Biochemist: How does a binder cover greasy tryptophans and prolines while also satisfying exposed loop backbone and charged arginines? That is the problem at this site on a phospholipid N-methyltransferase from Gammaproteobacteria.

Target: MSDTRLLLRLWLTKPRQIATWTPTGTAVAQAYVDALDAAPRDGHIVELGAGTGPITGAMIDAGCDRSRLCIVEYDHALVVLLKQRFGHTGIVQGDARALDALFDAHGIDRVAAIVSTLPILHFSRTDQKRVLDGCFSRALPGATFTQITYLPGSPIRRRALSRWGYCARRFKRVNRNWPPATLWQYQPASAD

Starting minibinder, 91 residues: NGKELVEYILAYLAFLYSELNPDDEDQKFYLDLVIELLDVFGEAYAEGNFDLEEIFEEARKRFAEKFDGEDAEEFIESLEDQSKDQAKLLQ

A model of the two together, with the target as the first chain:
């Protein structure tokens, strides 16, 4: 076994230097709020995969008009929790892969921004495309899709994004967390 | 401290190695990048080389030989930028 493989084995079996994993901390939530600064001032802000609502709460605390929020969560128990914490306005049980129907059902015609904590890396390419196409079907000029990852690179492959007509940029790194997190932004390439 | 940064990078790469699914084609692509980086950083660590600029230069050389495309270049560039940000936190 090479010294490299021995070192890898030691790091995998000795988590002593690996800090506690925290996927959505305060610094991450603030980075998502910061992503809204450049968004169109009207239209809905769509949150995908709200979970227990740490980003939802941060957006409300930052003064986002509640009537602009469309908070999408697939899991019924989490939807109940979100409604208990924030009231029912704008909280929707739904599948991020079927956003056209969801937007129609809830009168969402104009999308200013999308913030996503979906496990998008684990979606098939077909489903990744469905999520992006749905989000941008109603998007205002300048709308962006902001996505957390623990990869240094984009969780959706650049070659796939380019084929579909989207571009990607790294928006912000959050090194205070372990593992470190990066927020990537996607938008239509022709929207430049 | 360069040694601490190399240890940080090795721990992060080990985390990614443990989380990426080799049965998924896109994740397998990223896993192969991680494996190559673990080799480069592991060899440097074993040799007592903690000069991050030199280590990343070697990593880019190996990446150019084995991988191509924008995703691989972004991965290594982003990792290097991340390590610079981490160096500021250690001070």
């Amino acid at each position: 076994m090479s010294d490299t493989r021995l070192l890898l084995r030691l790091w995998l079996t000795k988590p002593r230097q690996i800090a506690t994993w925290t996927p959505t901390g305060t610094a991450v939530a603030q980075a998502y709020v910061d992503a809204l600064d450049a968004a169109p001032r009207d239209g809905h802000i769509v949150e995908l995969g709200a979970g227990t609502g740490p980003i939802t709460g941060a957006m409300i605390d930052a003064g986002c008009d509640r009537s602009r929020l469309c908070i999408v969560e697939y899991d019924h128990a989490l939807v109940v929790l979100l409604k208990q914490r924030f009231g029912h306005t704008g909280i929707v049980q739904g599948d991020a892969r079927a956003l056209d129907a969801l937007f129609d059902a809830h009168g969402i015609d104009r999308v200013a921004a999308i913030v996503s904590t979906l496990p998008i890396l684990h979606f098939s390419r077909t489903d990744q495309k469905r999520v992006l196409d749905g989000c941008f079907s109603r998007a205002l000029p300048g709308a962006t899709f902001t996505q957390i990852t623990y990869l240094p690179g984009s969780p959706i492959r650049r070659r796939a994004l380019s084929r579909w007509g989207y571009c990607a940029r790294r928006f912000k790194r959050v090194n205070r967390n372990w593992p470190p997190a990066t927020l990537w932004q996607y938008q239509p390439a022709s929207a430049d | 401290n360069g040694k601490e940064l190399v240890e940080y990078i090795l721990a992060y790469l080990a985390f990614l190695y443990s989380e990426l699914n080799p049965d998924d084609e896109d994740q397998k692509f990223y896993l192969d990048l991680v494996i190559e980086l673990l080799d480069v950083f592991g060899e440097a660590y074993a040799e007592g080389n903690f000069d991050l600029e030199e280590i990343f230069e070697e990593a880019r050389k190996r990446f150019a030989e084995k991988f191509d495309g924008e995703d691989a270049e972004e991965f290594i560039e982003s990792l290097e930028d991340q390590s610079k940000d981490q160096a500021k936190l250690l001070q």

Structural biologist: Every structure and outcome here is computed, and none is measured.

Biochemist: What does the binder do with Y12->M in helix 1 and F75->I in helix 4?

Structural biologist: Predicted binding is far weaker. Originally, both rings rest on target P152, and Y12 also meets target W178 and P180 and hydrogen-bonds to the Y150 backbone. The variant cannot be placed reliably, so blaming those lost contacts is an inference.

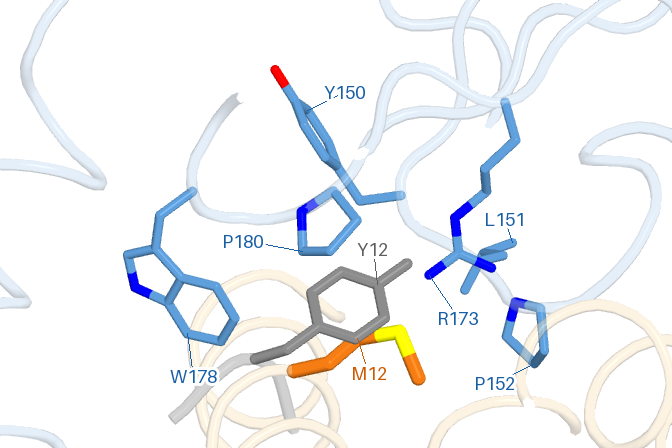
Y12->M near target Y150, P152 and W178, with the old side chain gray, the new orange and target residues blue. These views use one predicted model apiece and draw its polar contacts as dashes; some don't hold up in repeat predictions, and the text doesn't count them.

Biochemist: And A14->R in helix 1 with D71->L in helix 4?

Structural biologist: Computed binding goes down sharply. R14 retains alanine's contact with target W11, but L71 gives up aspartate's salt bridge to target R157 and hydrogen bond to the R158 backbone. Losing that acid is a plausible cause, though it isn't isolated.

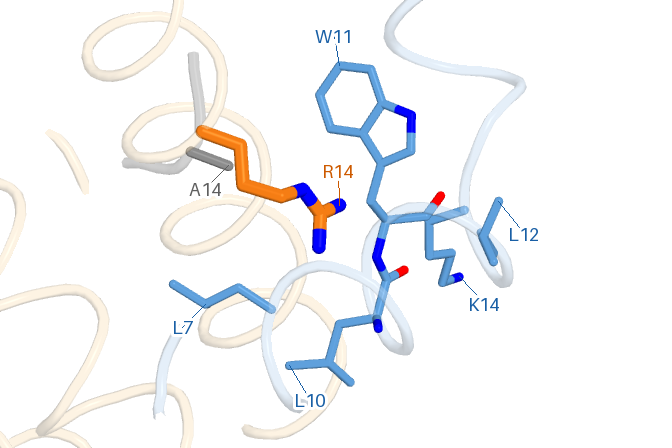
A14->R beside target L10 and W11.

Biochemist: What about E43->N in helix 2 and S78->R in helix 4?

Structural biologist: That is a much poorer predicted binder. Position 43 makes no lasting contact either way. S78 hydrogen-bonds to target R170 and the P152 backbone; arginine loses both bonds and brings positive charge near R170, probably repelling it.

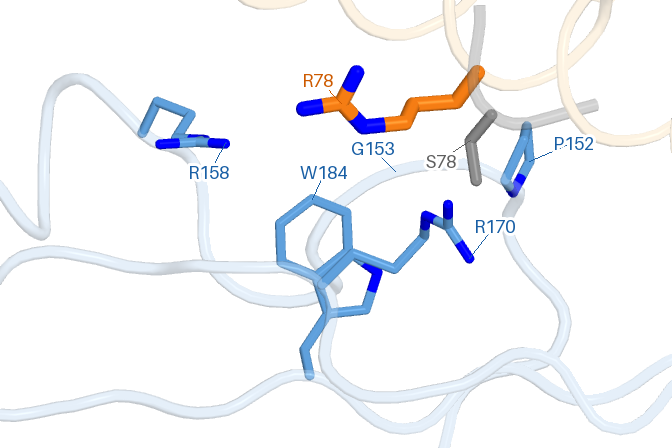
S78->R among target P152, R170 and W184.

Biochemist: Q27->V in helix 2, together with F75->Y?

Structural biologist: The modelled interface deteriorates. Valine cannot reproduce glutamine's hydrogen bond to target H122. Y75 touches target L151 as well as P152, but binder D26 loses its salt bridge to target R157. The polar losses may outweigh the extra packing.

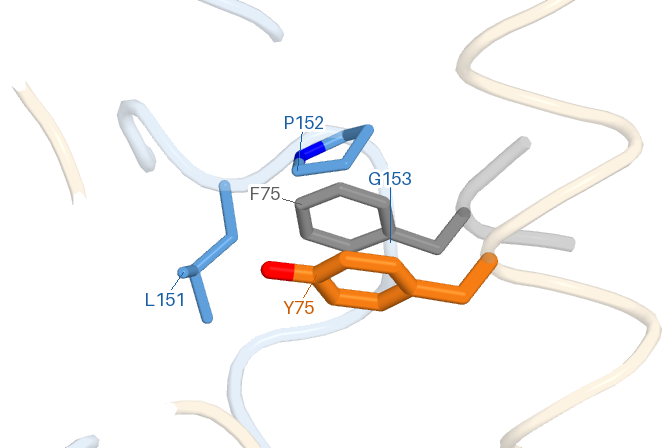
F75->Y by target L151, P152 and G153.

Biochemist: How do Q82->I and D85->K fare, both in helix 4?

Structural biologist: Computed binding goes up, and this variant replaces the start as the incumbent, the design we build on. I82 keeps glutamine's contacts with target R173, N175 and P180 and adds P152. K85 loses aspartate's salt bridge to target R173 but lies against it and N175. A hydrophobic side chain meeting both prolines may explain the gain, although the mutations aren't separated.

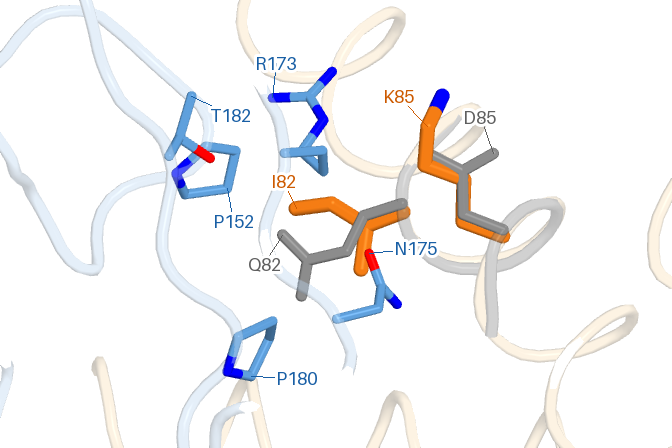
Q82->I and D85->K with target P152, R173, N175 and P180.

Biochemist: Suppose that incumbent takes F15->Y, F29->M, L38->Y and E74->W.

Structural biologist: The combination is predicted to be very damaging. In helix 1, F15 touches target W21, Y150 and P179, whereas tyrosine keeps only P179. In helix 4, W74 forfeits glutamate's salt bridge to target R158. In helix 2, M29 stays against target R157 and Y38 newly reaches target L7 and W11. The binder also shifts, further obscuring the cause.

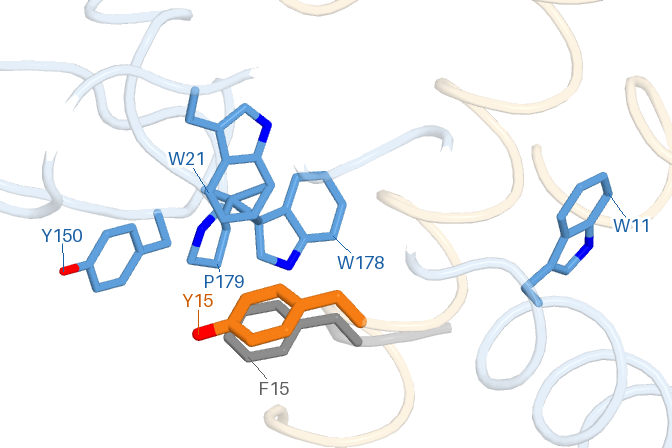
F15->Y near target W21, Y150 and P179.

Biochemist: What happens with Y8->I, Y12->Q, A14->S and L38->H?

Structural biologist: Computed binding drops steeply, and no dependable bound arrangement emerges. The incumbent's helix 1 tyrosines both cover target W178 and P180, while its A14 and L38 make little contact. I suspect the missing rings matter most.

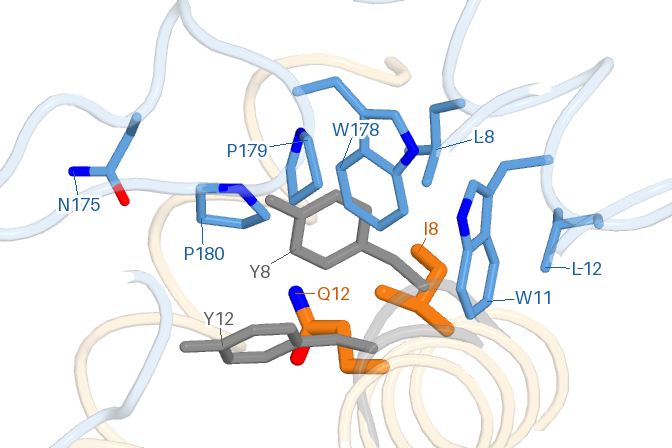
Y12->Q and Y8->I with target W178, P179 and P180.

Biochemist: And L16->T in helix 1 with A46->N in helix 2?

Structural biologist: These are predicted to be tolerated, with essentially no change, so the incumbent stays. Leucine sits against target L151 and P152, which the shorter threonine only grazes. N46 brushes target D3. New contacts, including binder D71's hydrogen bond to the target's R159 backbone, may compensate.

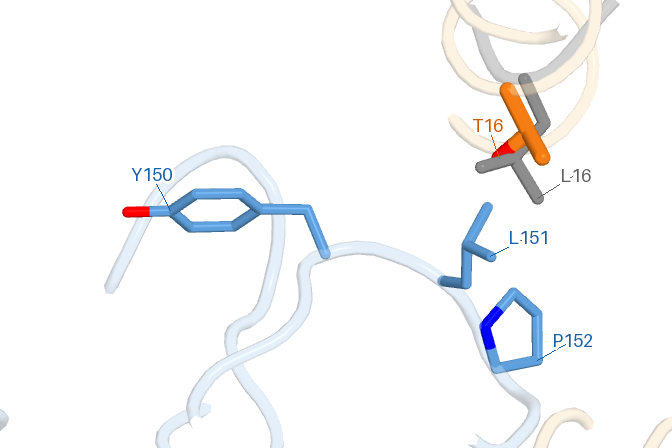
L16->T beside target Y150, L151 and P152.

Biochemist: What if F75->Y comes with E70->D, also in helix 4?

Structural biologist: Predicted binding is weaker. The shorter acid loses E70's salt bridge to target R158, the binder moves, and its D71 loses hold of R158 too. Y75 touches target P152 and now G153. Both variants containing Y75 fall behind, but neither tests it alone.

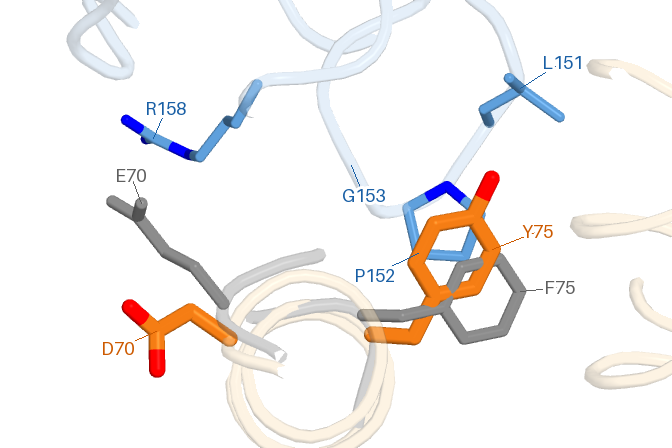
F75->Y and E70->D near target P152, G153 and R158.

Biochemist: How about E19->I, Y30->R, I76->L and K85->D?

Structural biologist: The modelled interface improves, and all four enter the incumbent. In helix 2, R30 preserves tyrosine's contacts with target L151, R157 and the S154 backbone, adding L121 and a hydrogen bond to the P155 backbone. Arginine's reach and multiple donors plausibly suit this loop's carbonyls. D85 restores the salt bridge to target R173, while I19 only skims target H122 and L76 has no steady partner. No single mutation can claim the gain.

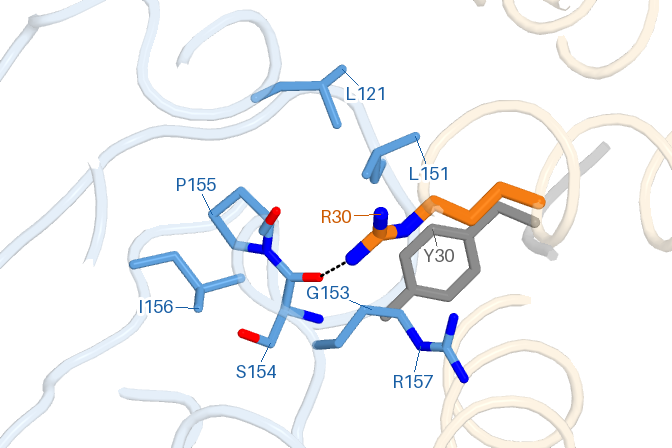
Y30->R with target L121, S154, P155 and R157.

Biochemist: From there, what do F15->Q and E74->F do?

Structural biologist: They make a far poorer predicted binder. Glutamine largely abandons F15's contacts with target W21, Y150 and P179. F74 still touches target R158, but cannot supply glutamate's salt bridge to it or hydrogen bond to the S154 backbone. Each position seems to get chemistry unsuited to its surroundings.

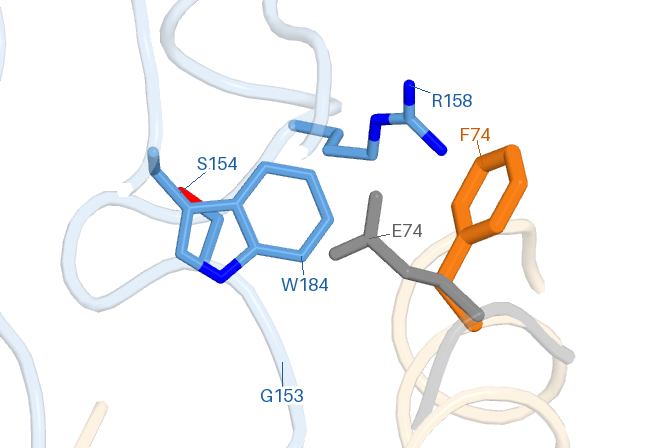
E74->F among target S154, R158 and W184.

Biochemist: L38->Q with S78->H?

Structural biologist: Computed binding falls a long way. L38 has only glancing contacts to lose. H78 remains against target P152 but lacks serine's hydrogen bonds to that backbone and R170. As with arginine here, the larger side chain probably cannot match the small hydroxyl's geometry.

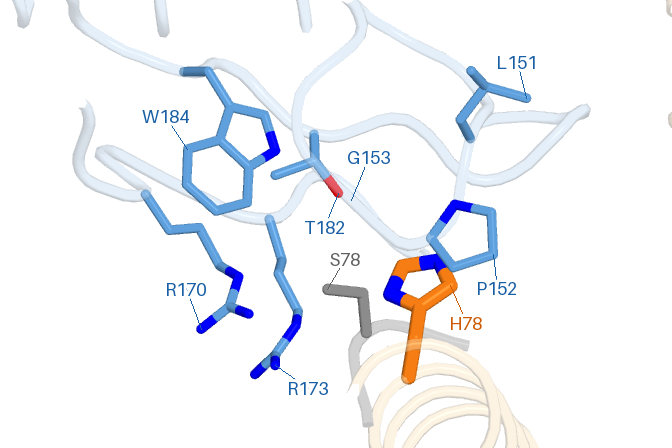
S78->H near target P152, R170 and R173.

Biochemist: And A11->I in helix 1 with I82->K?

Structural biologist: The modelled interface deteriorates badly. Position 11 touches target W178 either way. K82 keeps target P152 and hydrogen-bonds to T182, but loses isoleucine's contacts with R173, N175 and P180. Lysine may be a poor match beside arginine, and the bulkier I11 could also disturb helix 1.

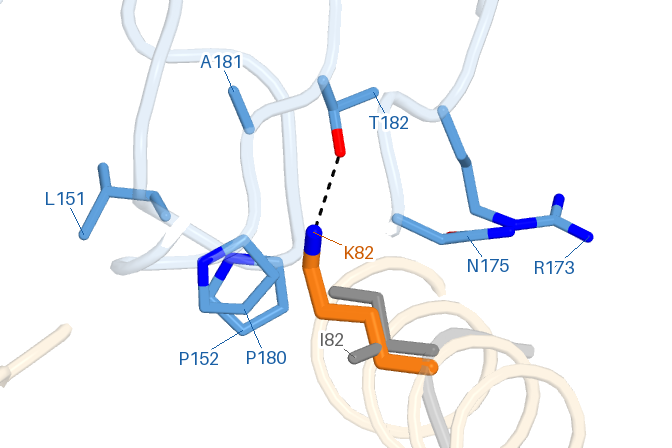
I82->K with target P152, R173, P180 and T182.

Biochemist: What about L16->R, plus L20->G in the loop after helix 1?

Structural biologist: Predicted binding is much weaker. R16 loses leucine's packing against target L151 and P152, and G20 loses light contacts with target L121 and L151. Since threonine at 16 is tolerated, reduced packing there seems insufficient as an explanation; arginine's charge and size, or glycine's flexibility, may be responsible.

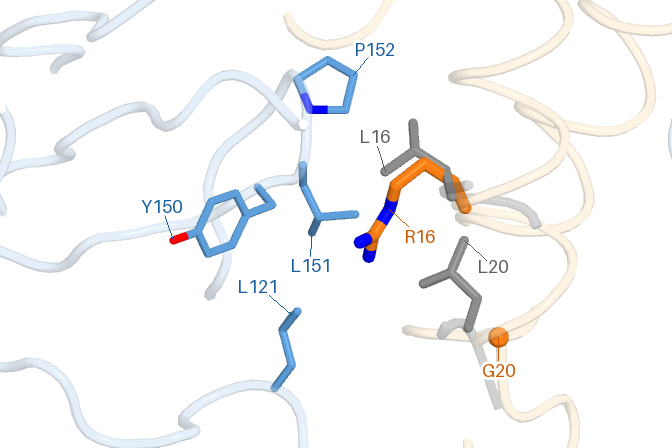
L16->R and L20->G by target L121, L151 and P152.

Biochemist: How do L10->G, Y12->F, R30->E and E70->D fare?

Structural biologist: Together they are predicted to be highly damaging. G10 scarcely reaches leucine's partner, target W11. F12 keeps target P179 and P180 but loses P152, W178 and the Y150 backbone bond. E30 loses arginine's backbone hydrogen bonds, and D70 again misses target R158. Any of these could contribute.

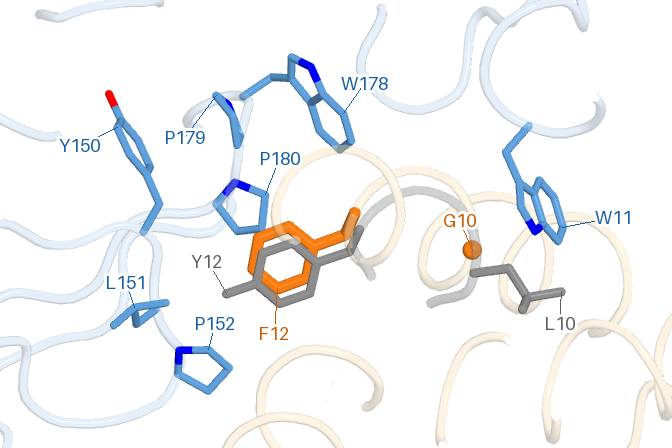
Y12->F and L10->G near target W11, Y150 and P180.

Biochemist: Which design ranks highest overall?

Structural biologist: The incumbent, differing from the start by E19->I, Y30->R, I76->L and Q82->I. It is a far better predicted binder than the start, with a confidently modelled interface.

Its sequence: NGKELVEYILAYLAFLYSILNPDDEDQKFRLDLVIELLDVFGEAYAEGNFDLEEIFEEARKRFAEKFDGEDAEEFLESLEDISKDQAKLLQ

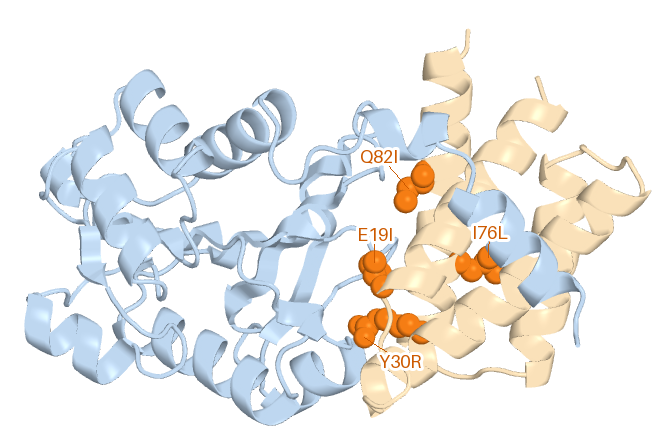
The final complex, with the target pale blue, the binder pale orange and side chains differing from the start as orange spheres.

Biochemist: So what does this target want from a binder?

Structural biologist: The mutations come in groups, so individual preferences are inferred. The predictions favor aromatics at binder positions 8, 12 and 15 over the target's W178 to P180 loop, with tyrosine at 12 for its hydrogen bond. Around target P152, they favor nonpolar F75 and I82, an uncharged residue at 16 and a small hydroxyl at 78. Binder acids at 26, 70, 71, 74, 81 and 85 pair with the target's arginines, with glutamate's reach preferred at 70, while binder Q27 and R30 supply hydrogen bonds.

The predictions disfavor removing the helix 1 rings, putting hydrophobic residues at 71 or 74, enlarging 78, or placing positive charge at 16, 78 or 82.